The target is a DUF4286 domain-containing protein from Capnocytophaga.

Target sequence: MPYVFNLFINWLQSYELFIIFAKNKWVMYVYNLTVVISDEVFPQWQEWLQNVYLPTINTNKAIERVRVFKVLNVPEKHYAIHHETTSPAQLLYFIEHTIPKLLQQSAESFGEKVLFWGTQLKEVKSEE

Starting minibinder sequence: MSKKEKLKVTDGFRGTPPPEHQQLYVGDKDKGIVAMVTNPELDKEAPVIVVHKGKRYKGTAILRKEDDKYYLDVDATEDDDED

The two are predicted to dock like this:
């Protein structure tokens, strides 16, 4: 009994340290979707972004956070959409299944007047 | 069922995809499709996912350049396992 109890306590202590360590070492995986929009469709694209795209992403359990950035100091309507998660497997599924279906809706409305590029990113944390 | 398509890449596309981008999305309004090609290289086969009317197709695509314009030649078949 004492030996088994000590092993159990050591396991609990290791688990607690692993959880603390994992939280400090957990990194975000990000799918960056670069979007270039022609001026002709920009107002309609803004409505699609707000009313269709973002609500759909915000209800997707695989994506923990979405942020949209306007690219500054460029002449084009140029945006970056970051889809953030701690699960690289869920991000891969999102890229292969969810994004193509959403962007098919964009193709139906805007065709080639909206260009998308995707880049998979992994957070590099600052040393603490 | 299969999709064999030649899709025009957006006129603002400037040649080889940027090195930091892993997926290129090519949409066609008249056909109502989008093709997602992974790591395309000019004149080389790359994995593609196509979506049309909510159905997913999987296969290969080749990025082509003709008369200073880019096209994506797509050959994909219906992926029944994912919907």
């Amino acid at each position: 009994m004492p030996y088994v109890f000590n092993l159990f306590i050591n396991w609990l202590q290791s688990y607690e340290l692993f959880i603390i360590f994992a939280k400090n070492k957990w990194v975000m995986y990000v799918y960056n979707l670069t979007v270039v929009i022609s001026d002709e469709v920009f107002p309609q694209w803004q409505e699609w972004l707000q009313n269709v795209y973002l609500p759909t992403i915000n209800t997707n359990k695989a994506i923990e956070r979405v942020r949209v950035f306007k690219v500054l100091n460029v002449p084009e309507k140029h945006y970056a959409i970051h889809h953030e998660t701690t699960s690289p497997a869920q991000l891969l599924y999102f890229i292969e299944h969810t994004i193509p279906k959403l962007l098919q809706q964009s193709a139906e409305s805007f065709g080639e007047k909206v260009l998308f590029w995707g880049t998979q990113l992994k957070e590099v944390k600052s040393e603490e | 069922m299969s999709k064999k398509e030649k899709l025009k890449v957006t006129d603002g596309f400037r040649g080889t995809p940027p090195p930091e981008h892993q997926q290129l999305y090519v949409g066609d309004k008249d056909k109502g499709i989008v093709a997602m090609v992974t790591n395309p290289e000019l004149d080389k086969e790359a994995p593609v996912i196509v979506v049309h009317k909510g159905k997913r197709y999987k296969g290969t695509a080749i990025l082509r350049k003709e008369d200073d314009k880019y096209y994506l030649d797509v050959d994909a078949t219906e992926d029944d396992d994912e919907d």

All structures and binding outcomes described here are computed predictions, and none comes from an experiment.

## Mutant 1: Gln22 to Leu

Changing binder Gln22 to Leu, in the second strand, is predicted to be severely damaging relative to the starting design. Gln22 pairs its backbone with that of target Gly118, and it both hydrogen bonds to and rests against target Gln120. The mutant cannot be placed reliably on the target, so its contacts are unknown. Leucine has no side-chain donor or acceptor, which suggests that a polar link beside the paired strands matters. The starting design remains the incumbent.

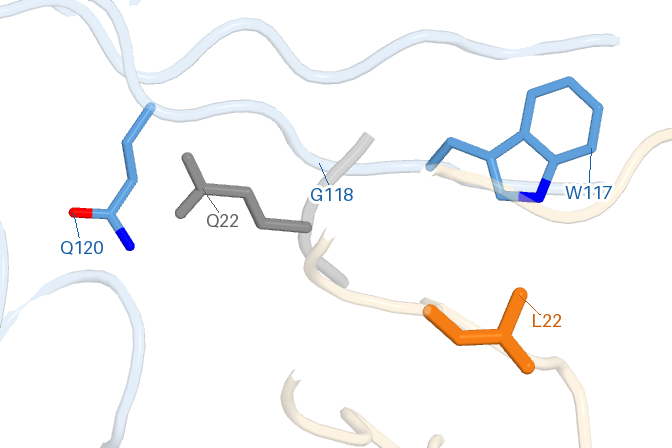
Binder Gln22 to Leu, with the mutant laid onto the earlier design's pose, showing the old side chain in gray, the new one in orange, and target Trp117, Gly118 and Gln120 in blue. These views use one predicted model apiece and draw its polar contacts as dashes; the description keeps to bonds found in a majority of the models.

## Mutant 2: Met36 to Leu

Met36 to Leu, in the binder's third strand, gives a poorer predicted binder. The methionine lies against Ile95 and Pro100 on a helical stretch of the target, whereas the leucine mutant has no dependable binding mode. Both residues are hydrophobic, so shape is a plausible cause: branched leucine may not reach where the longer, flexible methionine does. The change is dropped.

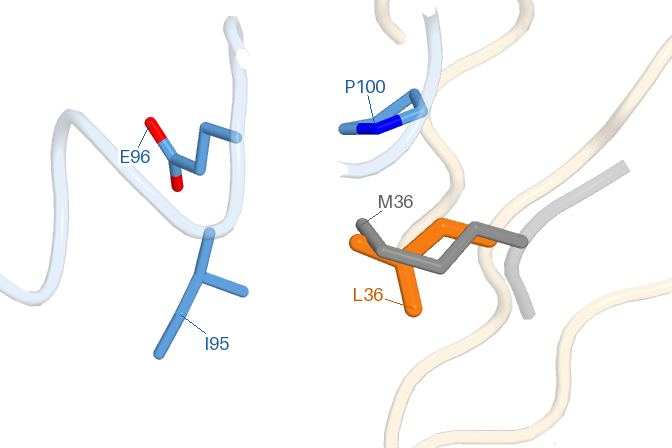
Binder Met36 to Leu, with target Ile95, Glu96 and Pro100.

## Mutant 3: Lys29 to Leu

The binder loop change Lys29 to Leu is expected to hurt greatly. In the incumbent, the lysine sits against target Ser109; with leucine, the arrangement of the complex becomes uncertain. A flexible, charged side chain may suit this polar spot better than a hydrophobic one, although so modest a contact hardly explains the size of the effect. Lys29 stays.

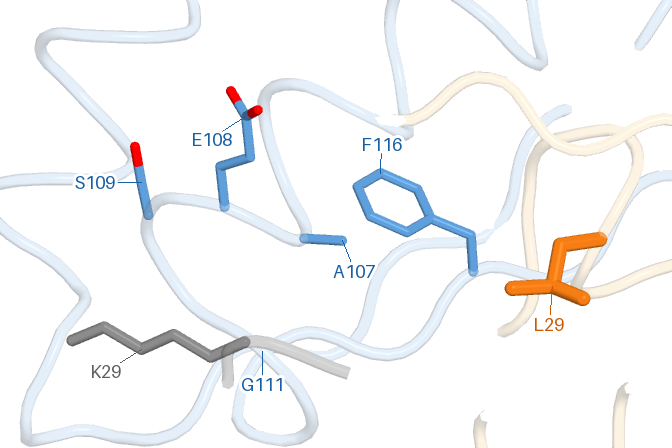
Binder Lys29 to Leu, with the mutant overlaid on the earlier design's pose beside target Ala107, Glu108, Ser109, Gly111 and Phe116.

## Mutant 4: His21 to Glu

His21 to Glu, just before the binder's second strand, is predicted to be tolerated, with about the same outcome as the incumbent. The histidine contacts target Thr34 and Trp117 and hydrogen bonds to target Thr119. Glutamate keeps the Trp117 contact and the hydrogen bond but leaves Thr34, and binder Glu82 stops packing against target His97. A second polar side chain can apparently do much of the histidine's work. With no clear gain, the incumbent stands.

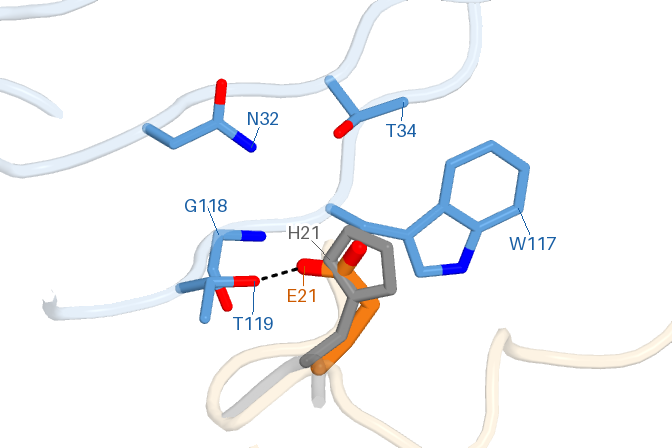
Binder His21 to Glu, with target Asn32, Thr34, Trp117, Gly118 and Thr119.

## Mutant 5: Met36 to Pro and Gly54 to Asn

Combining Met36 to Pro in the binder's third strand with Gly54 to Asn in a loop yields a much poorer predicted binder. Met36 normally meets target Ile95 and Pro100, while Gly54 only grazes target Lys101 and Gln104. No trustworthy complex emerges for the mutant. Proline lacks a backbone amide hydrogen and tends to disrupt strands, making it a reasonable suspect, but its effect cannot be separated from that of the asparagine. Neither change is kept.

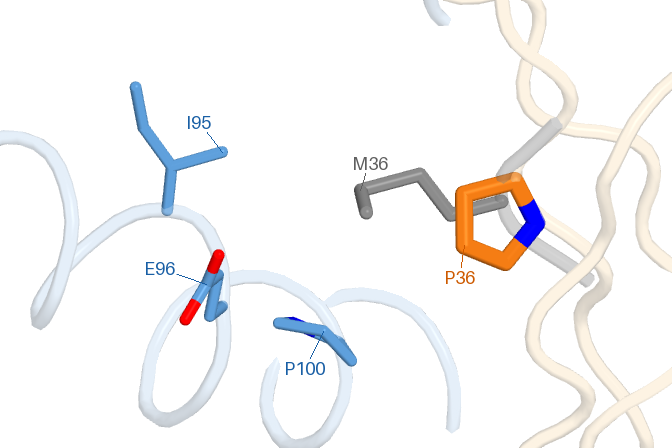
Binder Met36 to Pro, with target Ile95, Glu96 and Pro100.

## Mutant 6: Pro40 to Leu

Pro40 to Leu, in a binder loop, is predicted to be highly damaging. The proline makes no lasting contact with the target, yet its replacement leaves the binder without a well-defined placement. Direct contacts do not explain this result. One possibility is that the rigid proline helps shape the loop between the third and fourth strands, both of which touch the target. Pro40 is retained.

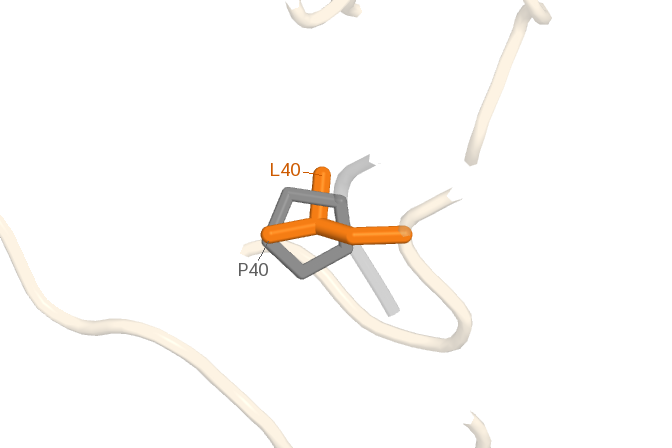
Binder Pro40 to Leu, with no target residue close enough to be drawn.

## Mutant 7: Gly32 to Leu

Changing Gly32 to Leu in the binder's third strand is expected to hurt. The glycine backbone hydrogen bonds to target Gln104, and the mutant's position is too uncertain to show whether that bond survives. A bulky hydrophobic group may fit poorly beside this polar part of the target helix, or the strand may benefit from glycine's flexibility. The incumbent is unchanged.

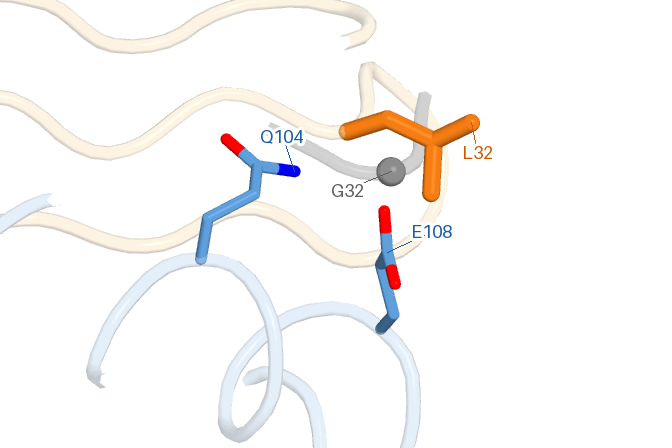
Binder Gly32 to Leu, with target Gln104 and Glu108.

## Mutant 8: Phe13 to Trp

The binder loop change Phe13 to Trp is expected neither to help nor to hurt appreciably. Phenylalanine rests against target Trp117, whereas the larger tryptophan only brushes target Glu112. Packing between binder Glu82 and target His97 also disappears. Because these losses carry little predicted cost, the aromatic contact from position 13 appears dispensable. The change is not carried forward.

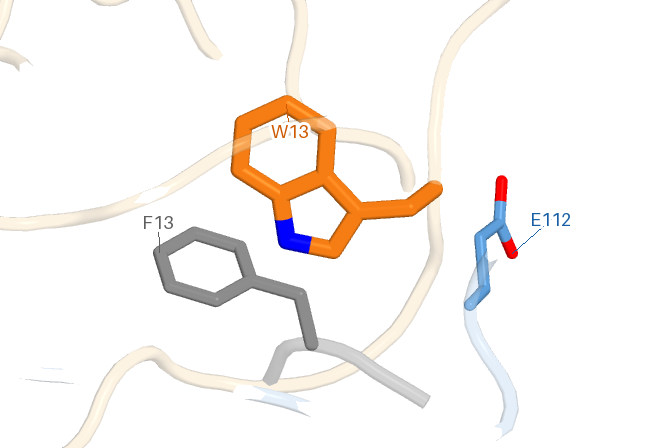
Binder Phe13 to Trp, with the old binder laid onto the new pose and target Glu112 drawn.

## Mutant 9: Gly54 to Trp

Gly54 to Trp, in a binder loop, gives a predicted binder on a par with the incumbent. Glycine makes only glancing contact with target Lys101 and Gln104, and tryptophan does little more, extending that light touch to target Gln105. Elsewhere, binder Met36 loses its packing with target Pro100, as does binder Glu82 with target His97. The site seems to have room for a large ring but no pocket to reward it. Gly54 stays.

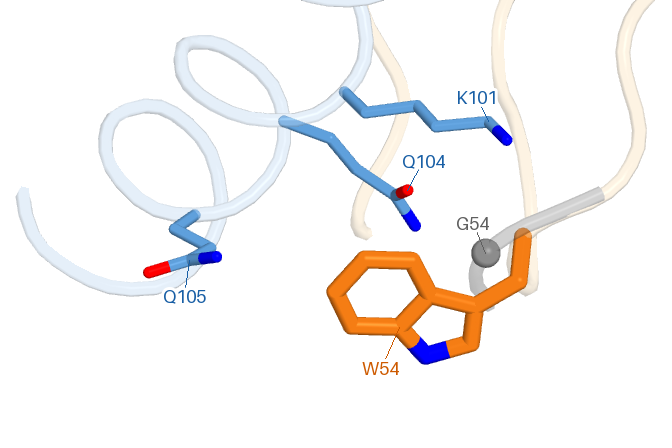
Binder Gly54 to Trp, with target Lys101, Gln104 and Gln105.

## Mutant 10: Glu20 to Ser

Glu20 to Ser, in the loop leading into the binder's second strand, is predicted to be strongly advantageous. The glutamate's backbone hydrogen bonds to target Thr119, which the serine scarcely reaches. Farther away, binder Thr10 gains a hydrogen bond to target Glu112, and binder Lys29 shifts from target Ser109 to Gly111.

These contacts do not readily account for so large a gain. A small, uncharged residue may let the loop settle more favorably beside the target strand. This mutant becomes the incumbent, and Ser20 is carried forward.

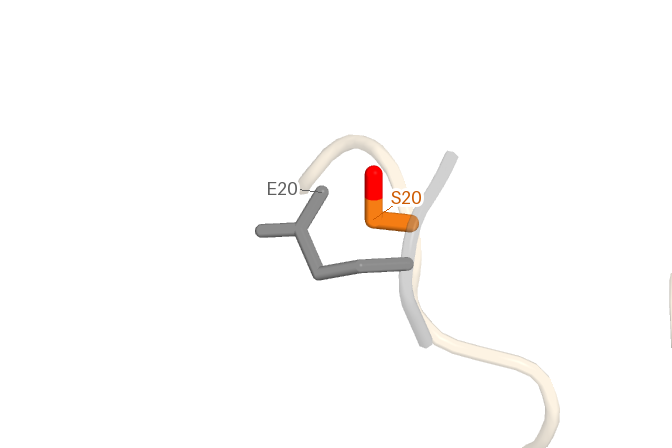
Binder Glu20 to Ser, with no target residue near enough to be shown.

## Mutant 11: Asp11 to His and Ile49 to Val

Together, Asp11 to His in a binder loop and Ile49 to Val in the fourth strand are expected to hurt substantially against the new incumbent. Ile49 lies against target Glu96 and Pro100, but valine, one carbon smaller, holds no consistent contact. His11 gives up the aspartate's faint contact with target Leu115, and neighboring binder Thr10 loses a hydrogen bond to target Glu112 and its packing with Glu112 and Leu115. Binder Lys29 returns to target Ser109. Reduced packing on the helix, a disturbed loop or both could be responsible, and the pair is discarded.

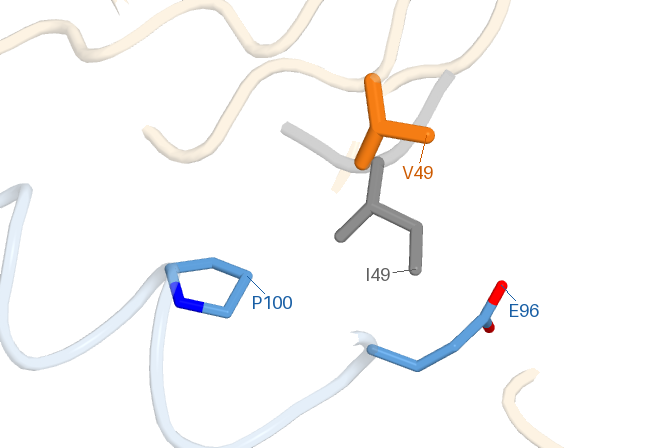
Binder Ile49 to Val, with target Glu96 and Pro100.

## Mutant 12: Asp11 to Ile and Gly32 to Gln

The mutant carrying Asp11 to Ile in the binder loop and Gly32 to Gln in the third strand is a far poorer predicted binder. Gln32 preserves the backbone hydrogen bond to target Gln104 and adds contact with target Glu108. Binder Lys29 also reaches Glu108, and the backbone of binder Gly54 bonds to Gln104. However, Ile11 loses the light touch on target Leu115, and binder Thr10 sheds the same contacts as in mutant 11. The additions along the helix evidently do not offset the cost, which cannot be assigned to either change alone. Neither is adopted.

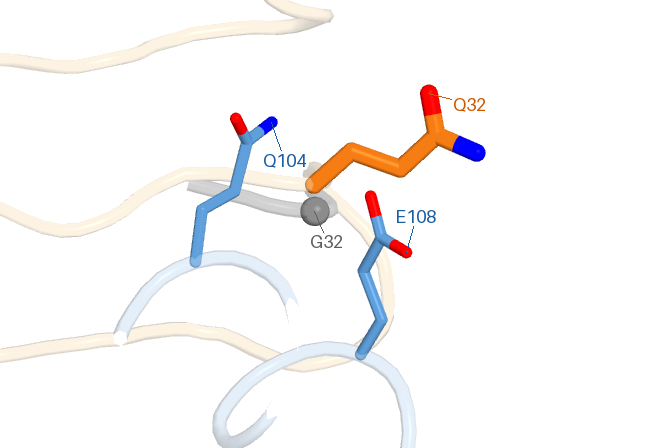
Binder Gly32 to Gln, with target Gln104 and Glu108.

## Mutant 13: His21 to Ala

Changing binder loop residue His21 to Ala is predicted to be damaging. In the current incumbent, the histidine hydrogen bonds to target Thr34 and lies against target Trp117 and Gly118; alanine retains only the Trp117 contact. Binder Thr10 loses a hydrogen bond to target Glu112, and binder Phe13 and Lys29 come away from target Trp117 and Gly111, respectively, although binder Gly54 gains a backbone bond to target Gln104. Since glutamate is tolerated here in the starting design, the position seems to favor a side chain that can reach and hydrogen bond to the target's strands. His21 stays.

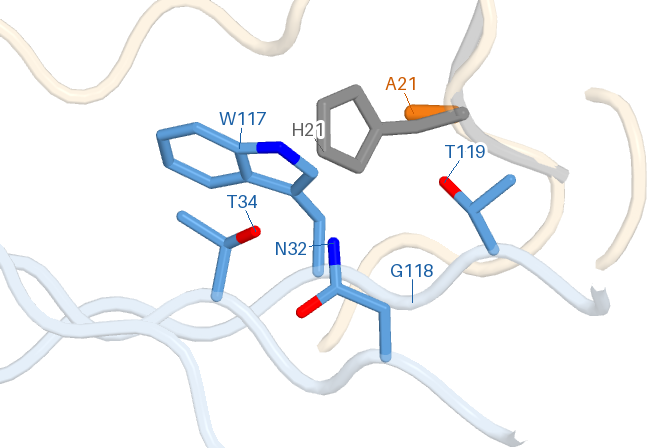
Binder His21 to Ala, with target Asn32, Thr34, Trp117, Gly118 and Thr119.

## Mutant 14: Glu82 to Ala

Glu82 to Ala, in the binder's C-terminal tail, is expected to hurt. The glutamate skims target Tyr93 and His97, and alanine skims only Tyr93. Binder Asp81 picks up a hydrogen bond to His97, while binder Thr10 and Phe13 lose their packing with target Glu112 and Trp117, respectively. A long acidic side chain may help position the tail near the target helix, though such marginal contacts offer limited evidence. The incumbent holds.

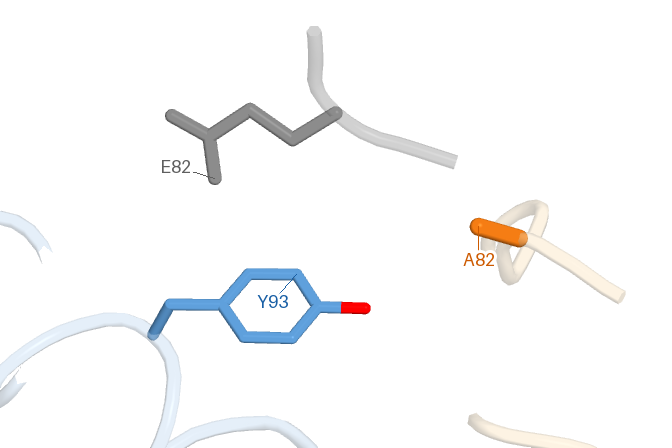
Binder Glu82 to Ala, with the old binder superimposed on the new pose and target Tyr93 drawn.

## Mutant 15: Asp11 to Ile and Glu82 to Ser

Pairing Asp11 to Ile in the binder loop with Glu82 to Ser in the tail produces a poorer predicted binder. Ser82 keeps a slight contact with target His97 but not Tyr93. Ile11 again has no stable target partner, and binder Thr10 again loses a hydrogen bond to target Glu112 and its packing with Glu112 and Leu115. Binder Gln22 and Lys29 gain contacts with target Thr119 and Ser109, respectively. Aspartate may help organize the loop around Thr10, but the result for alanine at position 82 suggests that the tail change could also contribute. Both changes are left behind.

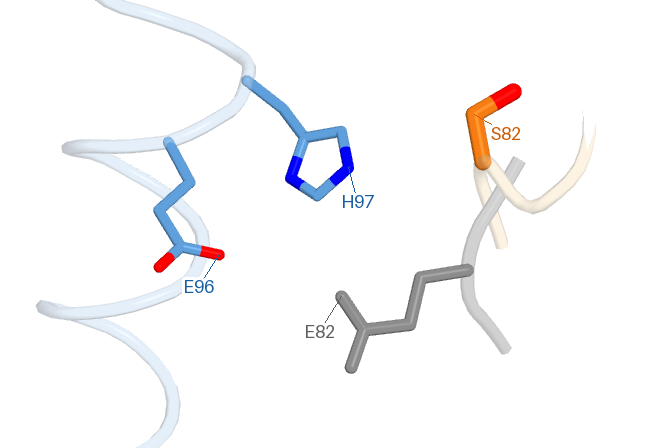
Binder Glu82 to Ser, with target Glu96 and His97.

## Mutant 16: Gln23 to His and His52 to Gln

Gln23 to His in the binder's second strand, together with His52 to Gln in the fourth, is expected to help. Like the glutamine it replaces, His23 hydrogen bonds to target Tyr31, rests against target Tyr31 and Gly118, and pairs with the Gly118 backbone. Position 52 only brushes target Gln104 before and after. Binder Asp81 gains a salt bridge with target Lys101, while binder Thr10 loses a hydrogen bond to target Glu112 and its packing with Glu112 and Leu115.

The histidine ring may fit better against the tyrosine, and the salt bridge may contribute, but neither change is tested alone. The Thr10 losses match those in the Asp11 mutants, so they are unlikely to explain those outcomes by themselves. Both changes are kept in the new incumbent.

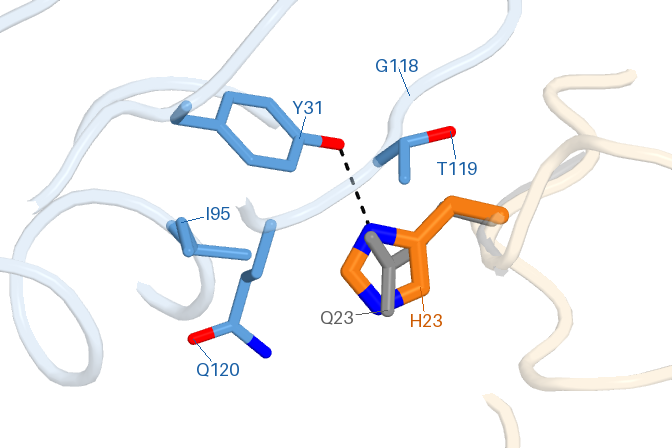
Binder Gln23 to His, with target Tyr31, Ile95, Gly118, Thr119 and Gln120.

## The final design and what the target favors

Mutant 16 is the best design overall and a far better predicted binder than the start, with a confidently modelled interface. It carries Glu20 to Ser, Gln23 to His and His52 to Gln.

Final sequence: MSKKEKLKVTDGFRGTPPPSHQHLYVGDKDKGIVAMVTNPELDKEAPVIVVQKGKRYKGTAILRKEDDKYYLDVDATEDDDED

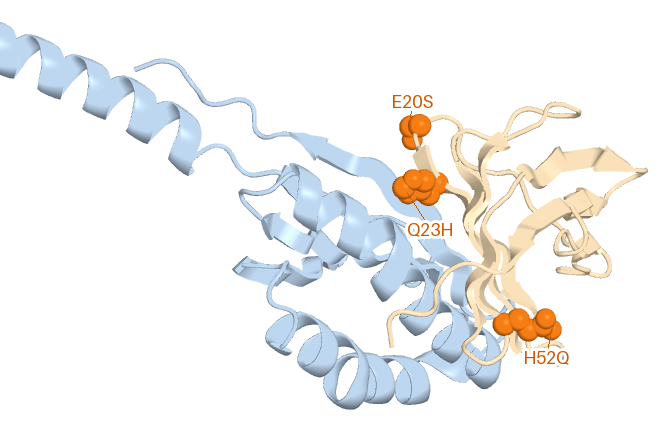
The whole final complex, with the target in pale blue, the binder in pale orange and the side chains that differ from the start as orange spheres.

The predictions favor a binder strand that pairs with the target backbone at Phe116 and Gly118, supported by side chains that both pack and hydrogen bond. Binder His21 serves this role at target Thr34, binder Gln22 at target Gln120, and binder His23 at target Tyr31. Binder Tyr25, which is never varied, also bonds to Tyr31 and sets its aromatic ring among target Leu33, Ile99, Leu103, Phe116 and Trp117. Just ahead of this strand, small, neutral serine is strongly preferred to glutamate at binder position 20.

Along the target's helical face, from Ile95 to Gln104, the modelled interface rests on hydrophobic binder residues Val34, Met36, Ile49 and Val51. Polar contacts surround them: the backbone of binder Gly32 bonds to target Gln104, binder Arg56 bonds to the backbone of target Glu96, and binder Lys29 lies against target Glu108. In the binder's acidic tail, Asp81 and Asp83 form salt bridges with target Lys101, and Glu82 hydrogen bonds to target Tyr93.

The predictions disfavor leucine at binder positions 22, 29, 32, 36 and 40, and alanine at 21 and 82. They also favor keeping Asp11 and Ile49, though that evidence comes only from combined changes. Tryptophan at 13 or 54 brings no expected gain, so the favored binder keeps its fitted hydrophobic patch and polar border without extra bulk at the edges.